Q: The target is a bacterial PBP domain-containing protein, with this sequence: MKSIIATLFFIFFYTGSAVASEYIIIANESVQGDAISNNDAAQIFIGKKRAWENGDTIVPVTLTNGTTHENFLKEVVNKSPLQFKTYWKNVVFTGKGQALKNFDSESDLVSFVVNTKGAIGYISSNTQCSGAKILTIR

The starting design is an 89-residue minibinder: RKEKIKRYLRFIFREYFDDNDDDLIEKQSSVFDKLEKYEKSEDDDDDDDSDENEKELRKALKSLLSYLDKNGKSKKARKAIKKAIKILQ

Structure prediction before any mutation:
């Protein structure tokens, strides 16, 4: 008797369908290309990738708090806000890097990215980002 | 005195950090918060604020040490924490 259980298991696996991201990654127009790998984005925000392919300095910026901040950190960096904050405190305290600039408002983050060569950040997918390019995670 | 404690803590945090251990991260975060207050304490006649900041930092270090002992982690880090606690006594 061939098992119907295998069919049910297959259907149950279907419930893991992807959910649309609540955030978008934005960058200064000087940043080349329209895509970024998840690994590159993660390495940038933990300070391990510091230059774009053309040699320009990467200037990563973050939000200070909120759901967009939490979702970006969890999904892209694989860290909670506490883990991320503690990681960067460790980096600064041990002399391995400098703290990232952060913003309380998404509009201030967007303005900084628009006006800063090599800058990269993130905002809610519902937020206007005129003047900055969107990088798609591939 | 403050620089010596910071030197031990820099050694500890360079030798050991585990992103996947939420309890350890909480202990480290508490140490960072108390260290910041301790560093900002003024050396003036207001000893109450300075004593409390020292006590709080010592308490956070003891909590971190207890966590590392219980989980059998890093003899080097535990030794350095004990030295930092001794300076604060």
């Amino acid at each position: 008797m061939k098992s119907i259980i295998a069919t049910l298991f297959f259907i149950f696996f279907y419930t893991g369908s992807a959910v649309a991201s609540e955030y978008i990654i934005i960058a200064n127009e000087s940043v080349q290309g329209d895509a970024i790998s998840n690994n590159d984005a993660a390495q940038i925000f933990i300070g391990k990738k510091r230059a774009w392919e053309n040699g320009d300095t990467i200037v990563p910026v973050t939000l200070t708090n909120g759901t967009t901040h939490e979702n970006f950190l969890k999904e892209v960096v694989n860290k909670s806000p506490l883990q991320f904050k503690t990681y960067w405190k460790n980096v600064v305290f041990t002399g391995k890097g400098q703290a990232l600039k952060n913003f309380d408002s998404e509009s201030d983050l967007v303005s900084f990215v628009v006006n800063t060569k090599g800058a990269i950040g993130y905002i809610s997918s519902n937020t206007q980002c005129s003047g900055a390019k969107i990088l798609t995670i591939r | 005195r403050k620089e010596k404690i910071k030197r031990y803590l820099r050694f500890i945090f360079r030798e050991y950090f585990d992103d996947n251990d939420d309890d350890l991260i909480e202990k480290q975060s508490s140490v960072f918060d108390k260290l910041e207050k301790y560093e900002k304490s003024e050396d003036d006649d207001d000893d109450d604020d300075s004593d409390e900041n020292e006590k709080e930092l010592r308490k956070a270090l003891k909590s971190l040490l207890s966590y590392l002992d219980k989980n059998g982690k890093s003899k080097k880090a535990r030794k350095a924490i004990k030295k930092a606690i001794k300076i604060l006594q």

A: All structures and binding effects discussed here are computed predictions, not measurements.

Q: What do the binder mutations R10→V, R14→W and F32→I do in the first trial?

A: Their predicted effect is negative. In helix 1, V10 still rests against the target's F93 and T94, while W14 reaches its V91 and K96 but loses arginine's hydrogen bond to the T94 backbone. In helix 2, the smaller I32 keeps the target's K89 and F93 but gives up T86 and N90. Either loss could matter, and the starting design stays.

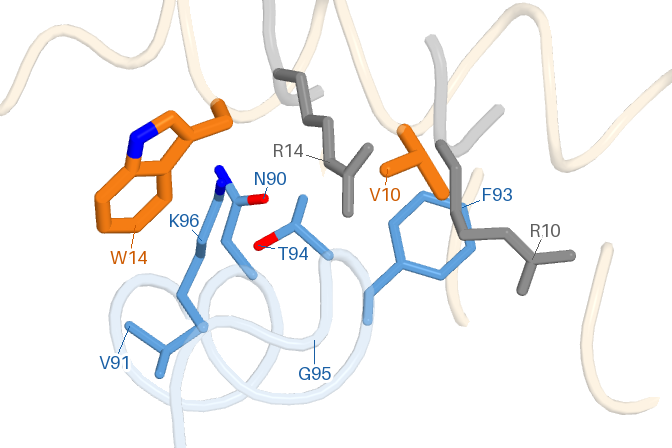
R14→W and R10→V near target residues V91, F93, T94 and K96, with old side chains gray, new ones orange and the target's residues blue. In every panel, a dashed line is a polar contact in that particular model; the text follows the consensus of the predictions, so the two can differ.

Q: What about L35→I, in helix 2?

A: The predicted effect is neutral. Both side chains lie against the target's F93, so these equally sized hydrophobic residues seem interchangeable here. L35 is retained.

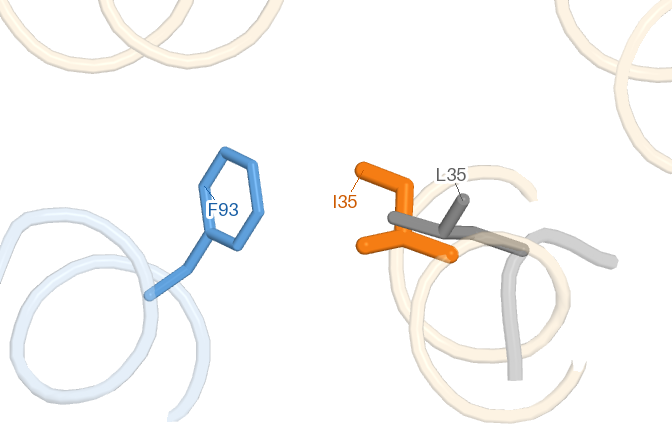
L35→I beside the target's F93.

Q: And F13→L together with N20→D?

A: This pair has a strongly negative predicted effect. F13, in helix 1, sits against the target's F93, whereas the binder's loop residue N20 has no stable contact. The variant cannot be placed reliably on the target, so its contacts are unknown, though losing the aromatic ring is a plausible cause.

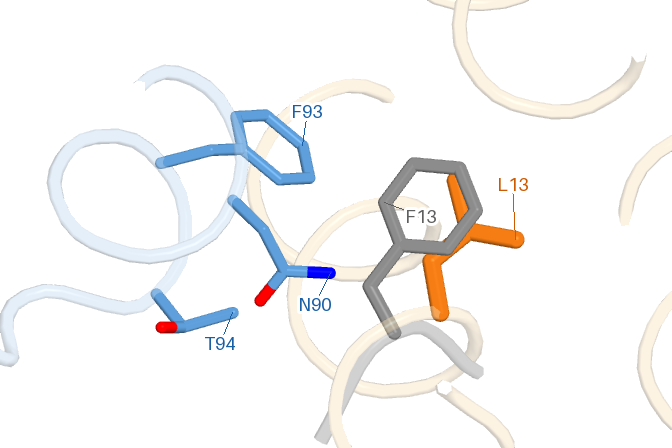
F13→L, overlaid on the earlier design's pose, with target residues N90, F93 and T94.

Q: How does F13→N fare alone?

A: Its predicted effect is also strongly negative, and no dependable binding pose emerges. This isolates position 13: a small polar amide probably cannot replace a ring against the target's F93.

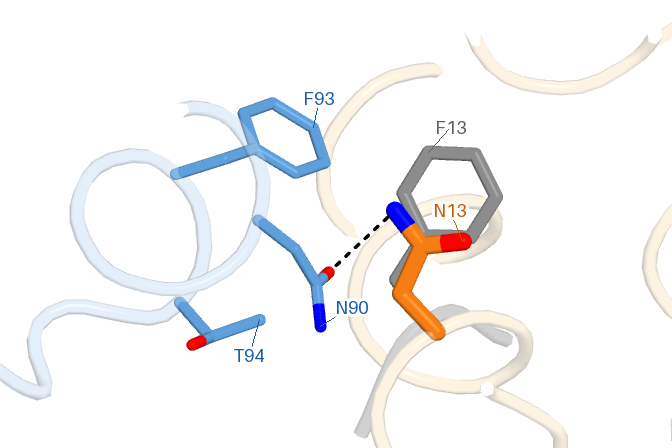
F13→N with the target's N90, F93 and T94.

Q: What happens with L9→Q, R14→G and L35→V?

A: The prediction is a large negative effect. The binder's L9 and L35 both touch the target's F93, and R14 bonds to its backbone at T94. With the mutations, the binding arrangement becomes uncertain. They might thin the hydrophobic cover around F93, and glycine could loosen helix 1, but their shares cannot be separated.

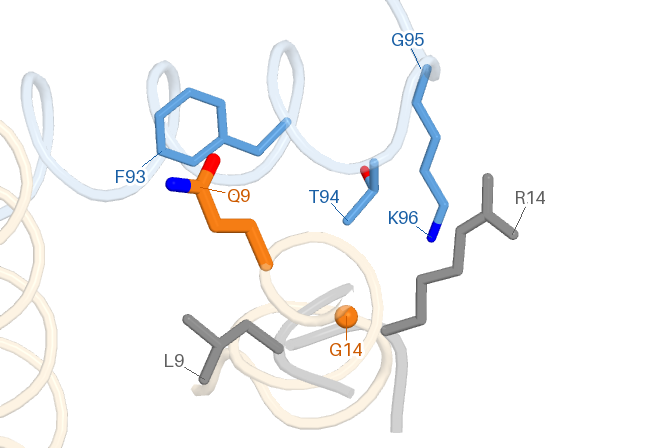
R14→G and L9→Q near target residues F93, T94 and K96.

Q: What comes of D22→A and Q28→S, both in helix 2?

A: The predicted effect is positive, making this the best design so far. A22 loses aspartate's hydrogen bond to the target's Q83, and position 28 only grazes the target's T86 before and after. The binder's F17 gains contact with T86, but that also happens in trials without improvement, so the contacts do not clearly explain the gain.

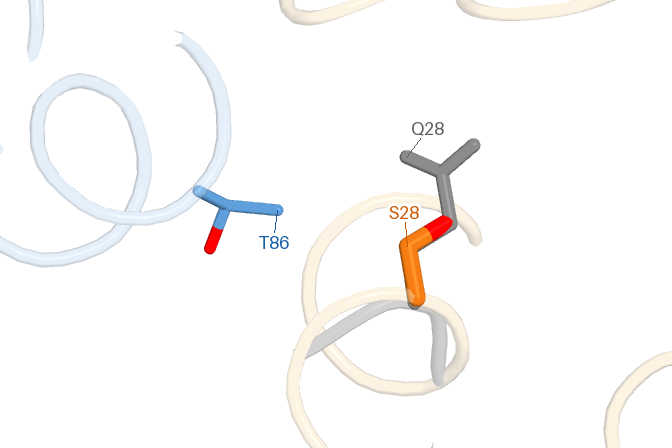
Q28→S next to the target's T86.

Q: On that design, what does L35→V do by itself?

A: It has a negative predicted effect. Leucine nestles against the target's F93, while valine, a carbon shorter, hardly reaches it. Since isoleucine is tolerated, reach seems to matter more than branching. L35 stays.

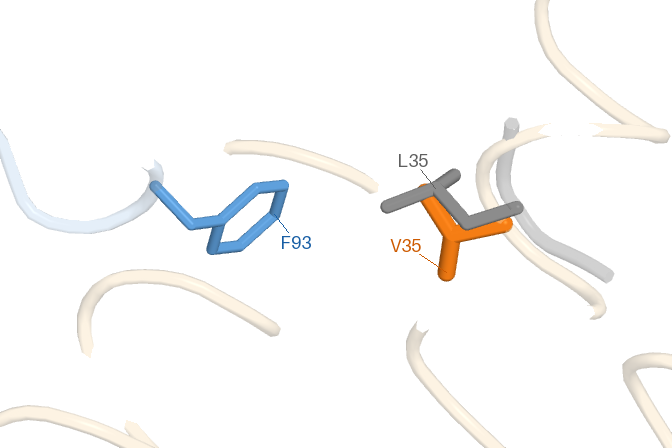
L35→V beside the target's F93.

Q: How about Y16→L, N20→D and A22→E?

A: Together their predicted effect is positive, and all three carry forward. Their own contacts are faint: L16 now brushes the target's N90, E22 brushes its Q83, and D20 skims Q83 as asparagine does.

Nearby, the binder's F13 gains a backbone hydrogen bond to the target's N90, and F17 trades the target's T86 for V91. The binder's D18 takes over the salt bridge to the target's K79 from D19, which also loses its backbone bond to Q83. The loop may settle more favorably, but no single mutation can be credited.

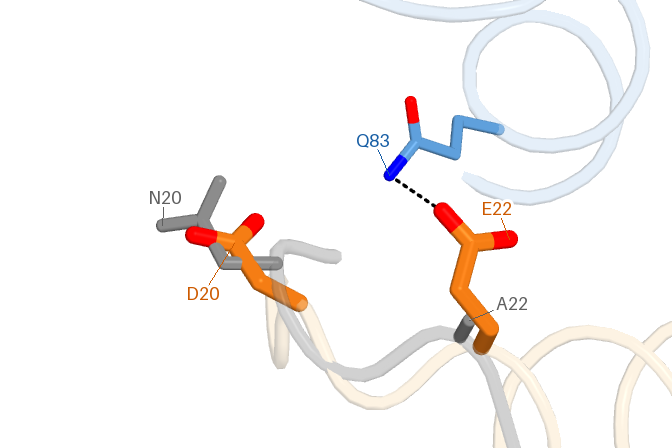
N20→D and A22→E near the target's Q83.

Q: What follows from F13→L with D18→E?

A: A strongly negative effect is predicted, with no trustworthy placement of the binder. Beforehand, F13 engages the target's N90 and F93, and D18 meets its K79 and Y87. Glutamate keeps the charge but adds length, which might disturb the loop. The earlier replacements of F13 also make the missing ring a suspect.

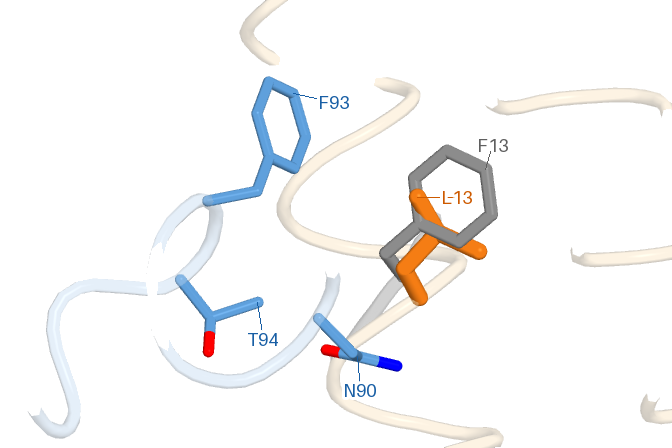
F13→L among target residues N90, F93 and T94.

Q: What does reversing a charge with R14→E do?

A: The predicted effect is negative. R14 lies near the target's positively charged K96, so glutamate might seem a better match. Yet E14, while still touching the target's T94, loses the hydrogen bond to its backbone. Arginine can donate to a backbone carbonyl and glutamate cannot, which probably outweighs any relief from repulsion.

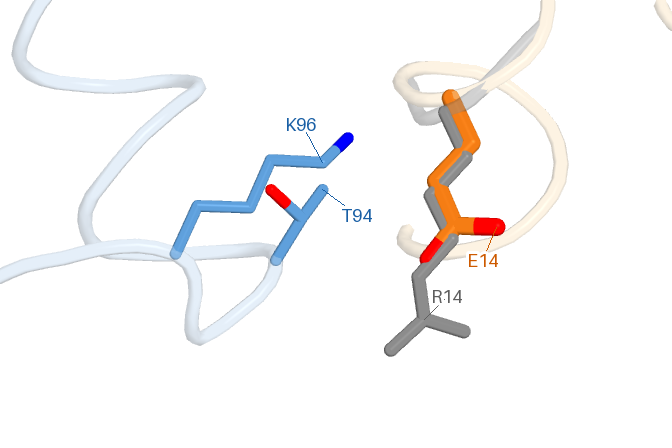
R14→E with the target's T94 and K96.

Q: And F32→L?

A: Here the predicted effect is strongly negative. Phenylalanine spans the target's T86, K89, N90 and F93, whereas leucine holds only K89 and F93. The binder's D18 also slips away from the target's Y87. A broad, flat ring seems to cover this stretch of target helix better, and F32 stays.

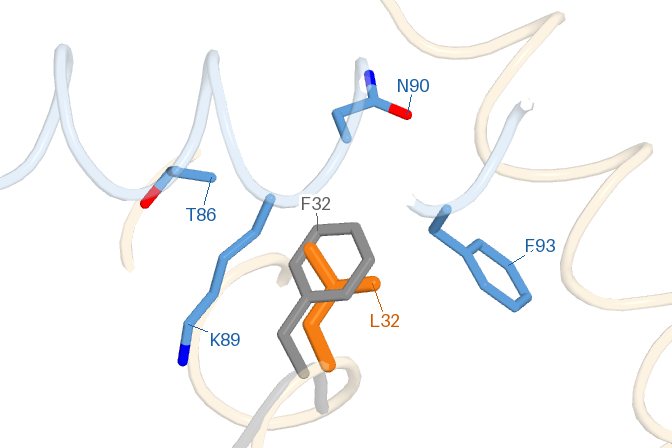
F32→L against target residues T86, K89, N90 and F93.

Q: How does I25→V, in helix 2, turn out?

A: Its predicted effect is positive, and it joins the best design so far. Valine keeps isoleucine's contacts with the target's L82, Q83 and T86. Meanwhile, the binder's D20 gains a salt bridge to the target's K79 and a backbone hydrogen bond to its Q83. Removing a little bulk may let the neighboring loop approach more closely.

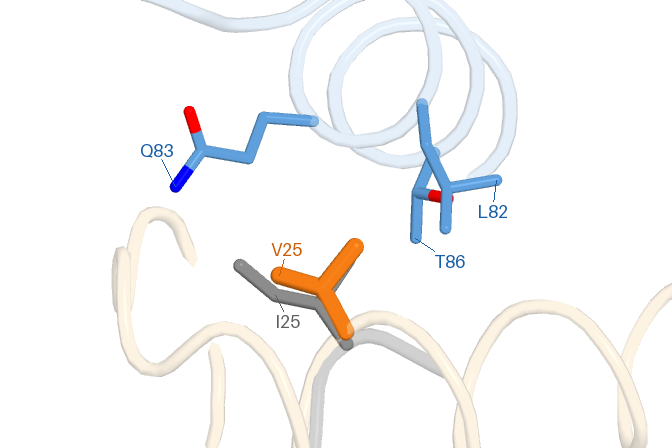
I25→V with the target's L82, Q83 and T86.

Q: What about combining F13→L, R14→E and F17→L?

A: The combination has a large negative predicted effect, and the new contacts are too uncertain to describe. It removes the ring facing the target's F93, the donor to its T94 backbone, and the loop ring lying against its Y87, N90, V91 and K96. Earlier trials cast suspicion on positions 13 and 14, but this one cannot apportion the loss.

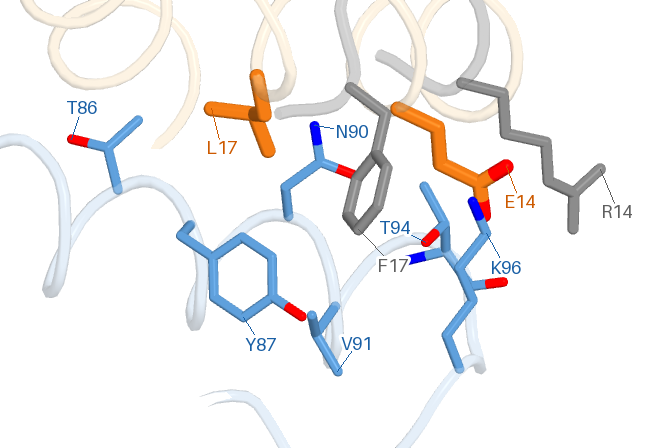
F17→L and R14→E, overlaid on the earlier design's pose, near target residues Y87, N90, V91, T94 and K96.

Q: And R14→E with S28→M and K34→R?

A: The predicted effect is about neutral, so none is adopted. E14 again lacks the bond to the target's T94 backbone. The longer M28 makes fuller contact with the target's T86 than serine does, and position 34 has no lasting contact either way. Methionine's packing may offset the lost bond, though it is not tested alone.

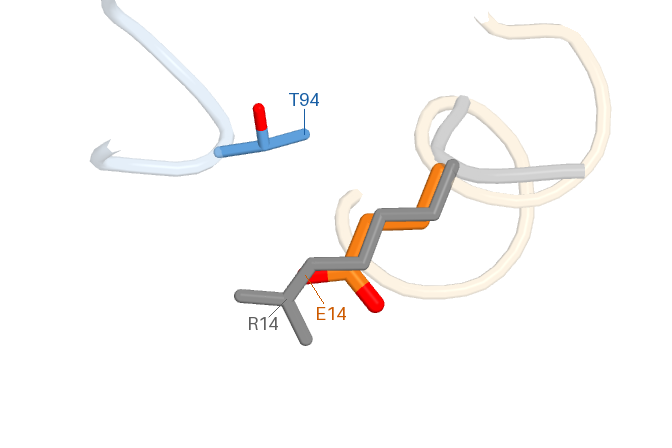
R14→E beside the target's T94.

Q: What do R7→K, F32→L and L35→V do together?

A: Their predicted effect comes out negative. Position 7 has no persistent target contact with either residue, L32 loses the target's T86, and V35 still meets its F93. The binder's R10 also loses a bond to the F93 backbone, F17 leaves the target's K96, and D20 loses its bridge to K79. A new hydrogen bond from the binder's E22 to the target's Q83 may soften the loss. The drop is milder than for F32→L alone, but the parent design differs too.

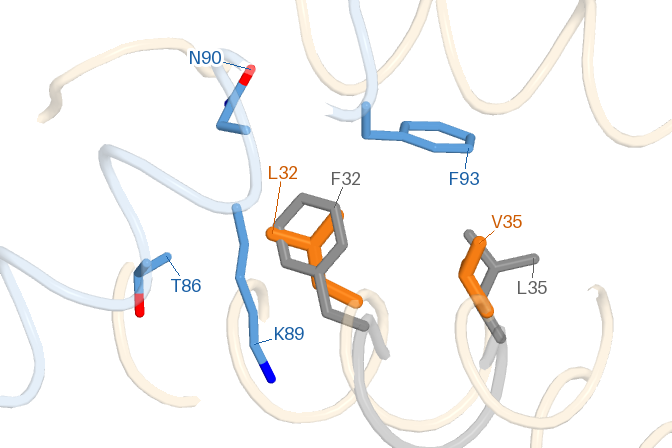
F32→L and L35→V with target residues T86, K89, N90 and F93.

Q: What does F17→L do on its own?

A: Essentially no change is predicted, and F17 stays. Leucine keeps the target's Y87, N90 and K96 but not V91. The binder's D18 loses the target's K79 and Y87, while F13 gains packing against N90. A ring appears dispensable at 17, suggesting that the earlier loss with F13→L and R14→E arises mainly from those mutations.

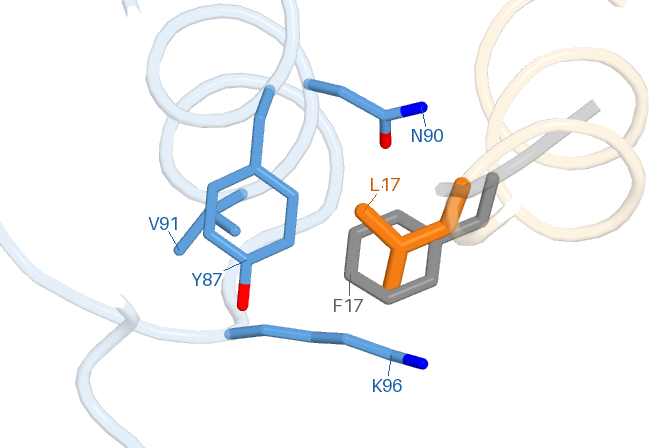
F17→L near the target's Y87, N90, V91 and K96.

Q: Which design is best overall?

A: The one from the I25→V trial, carrying Y16→L, N20→D, D22→E, I25→V and Q28→S relative to the start. Their combined predicted effect is strongly positive, and the interface is modelled with confidence. Its sequence is: RKEKIKRYLRFIFRELFDDDDEDLVEKSSSVFDKLEKYEKSEDDDDDDDSDENEKELRKALKSLLSYLDKNGKSKKARKAIKKAIKILQ

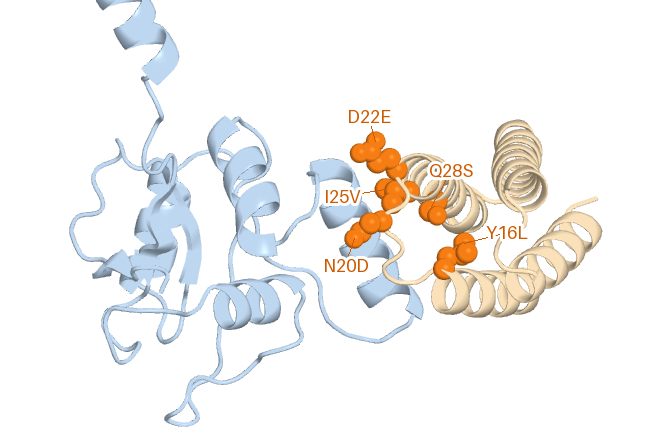
The whole final complex, with the target pale blue, the binder pale orange and side chains that differ from the start as orange spheres.

Q: What does this target want from a binder?

A: The predictions favor a hydrophobic cradle around the target's F93, built from the binder's L9, F13, F32 and L35. They prefer phenylalanine at 13 and 32, and accept leucine or isoleucine at 35. Alongside, the binder's R10 and R14 donate hydrogen bonds to the target's backbone at F93 and T94.

Valine is favored over isoleucine at binder position 25, against the target's L82, Q83 and T86, while position 17 takes phenylalanine or leucine. Acidic residues meet the target's lysines, D18 and D20 pairing with K79 and D33 with K89, although no trial isolates their value.

The predictions argue against replacing the rings at 13 and 32, shortening 35 to valine, or giving up the hydrogen bond at 14 without compensation.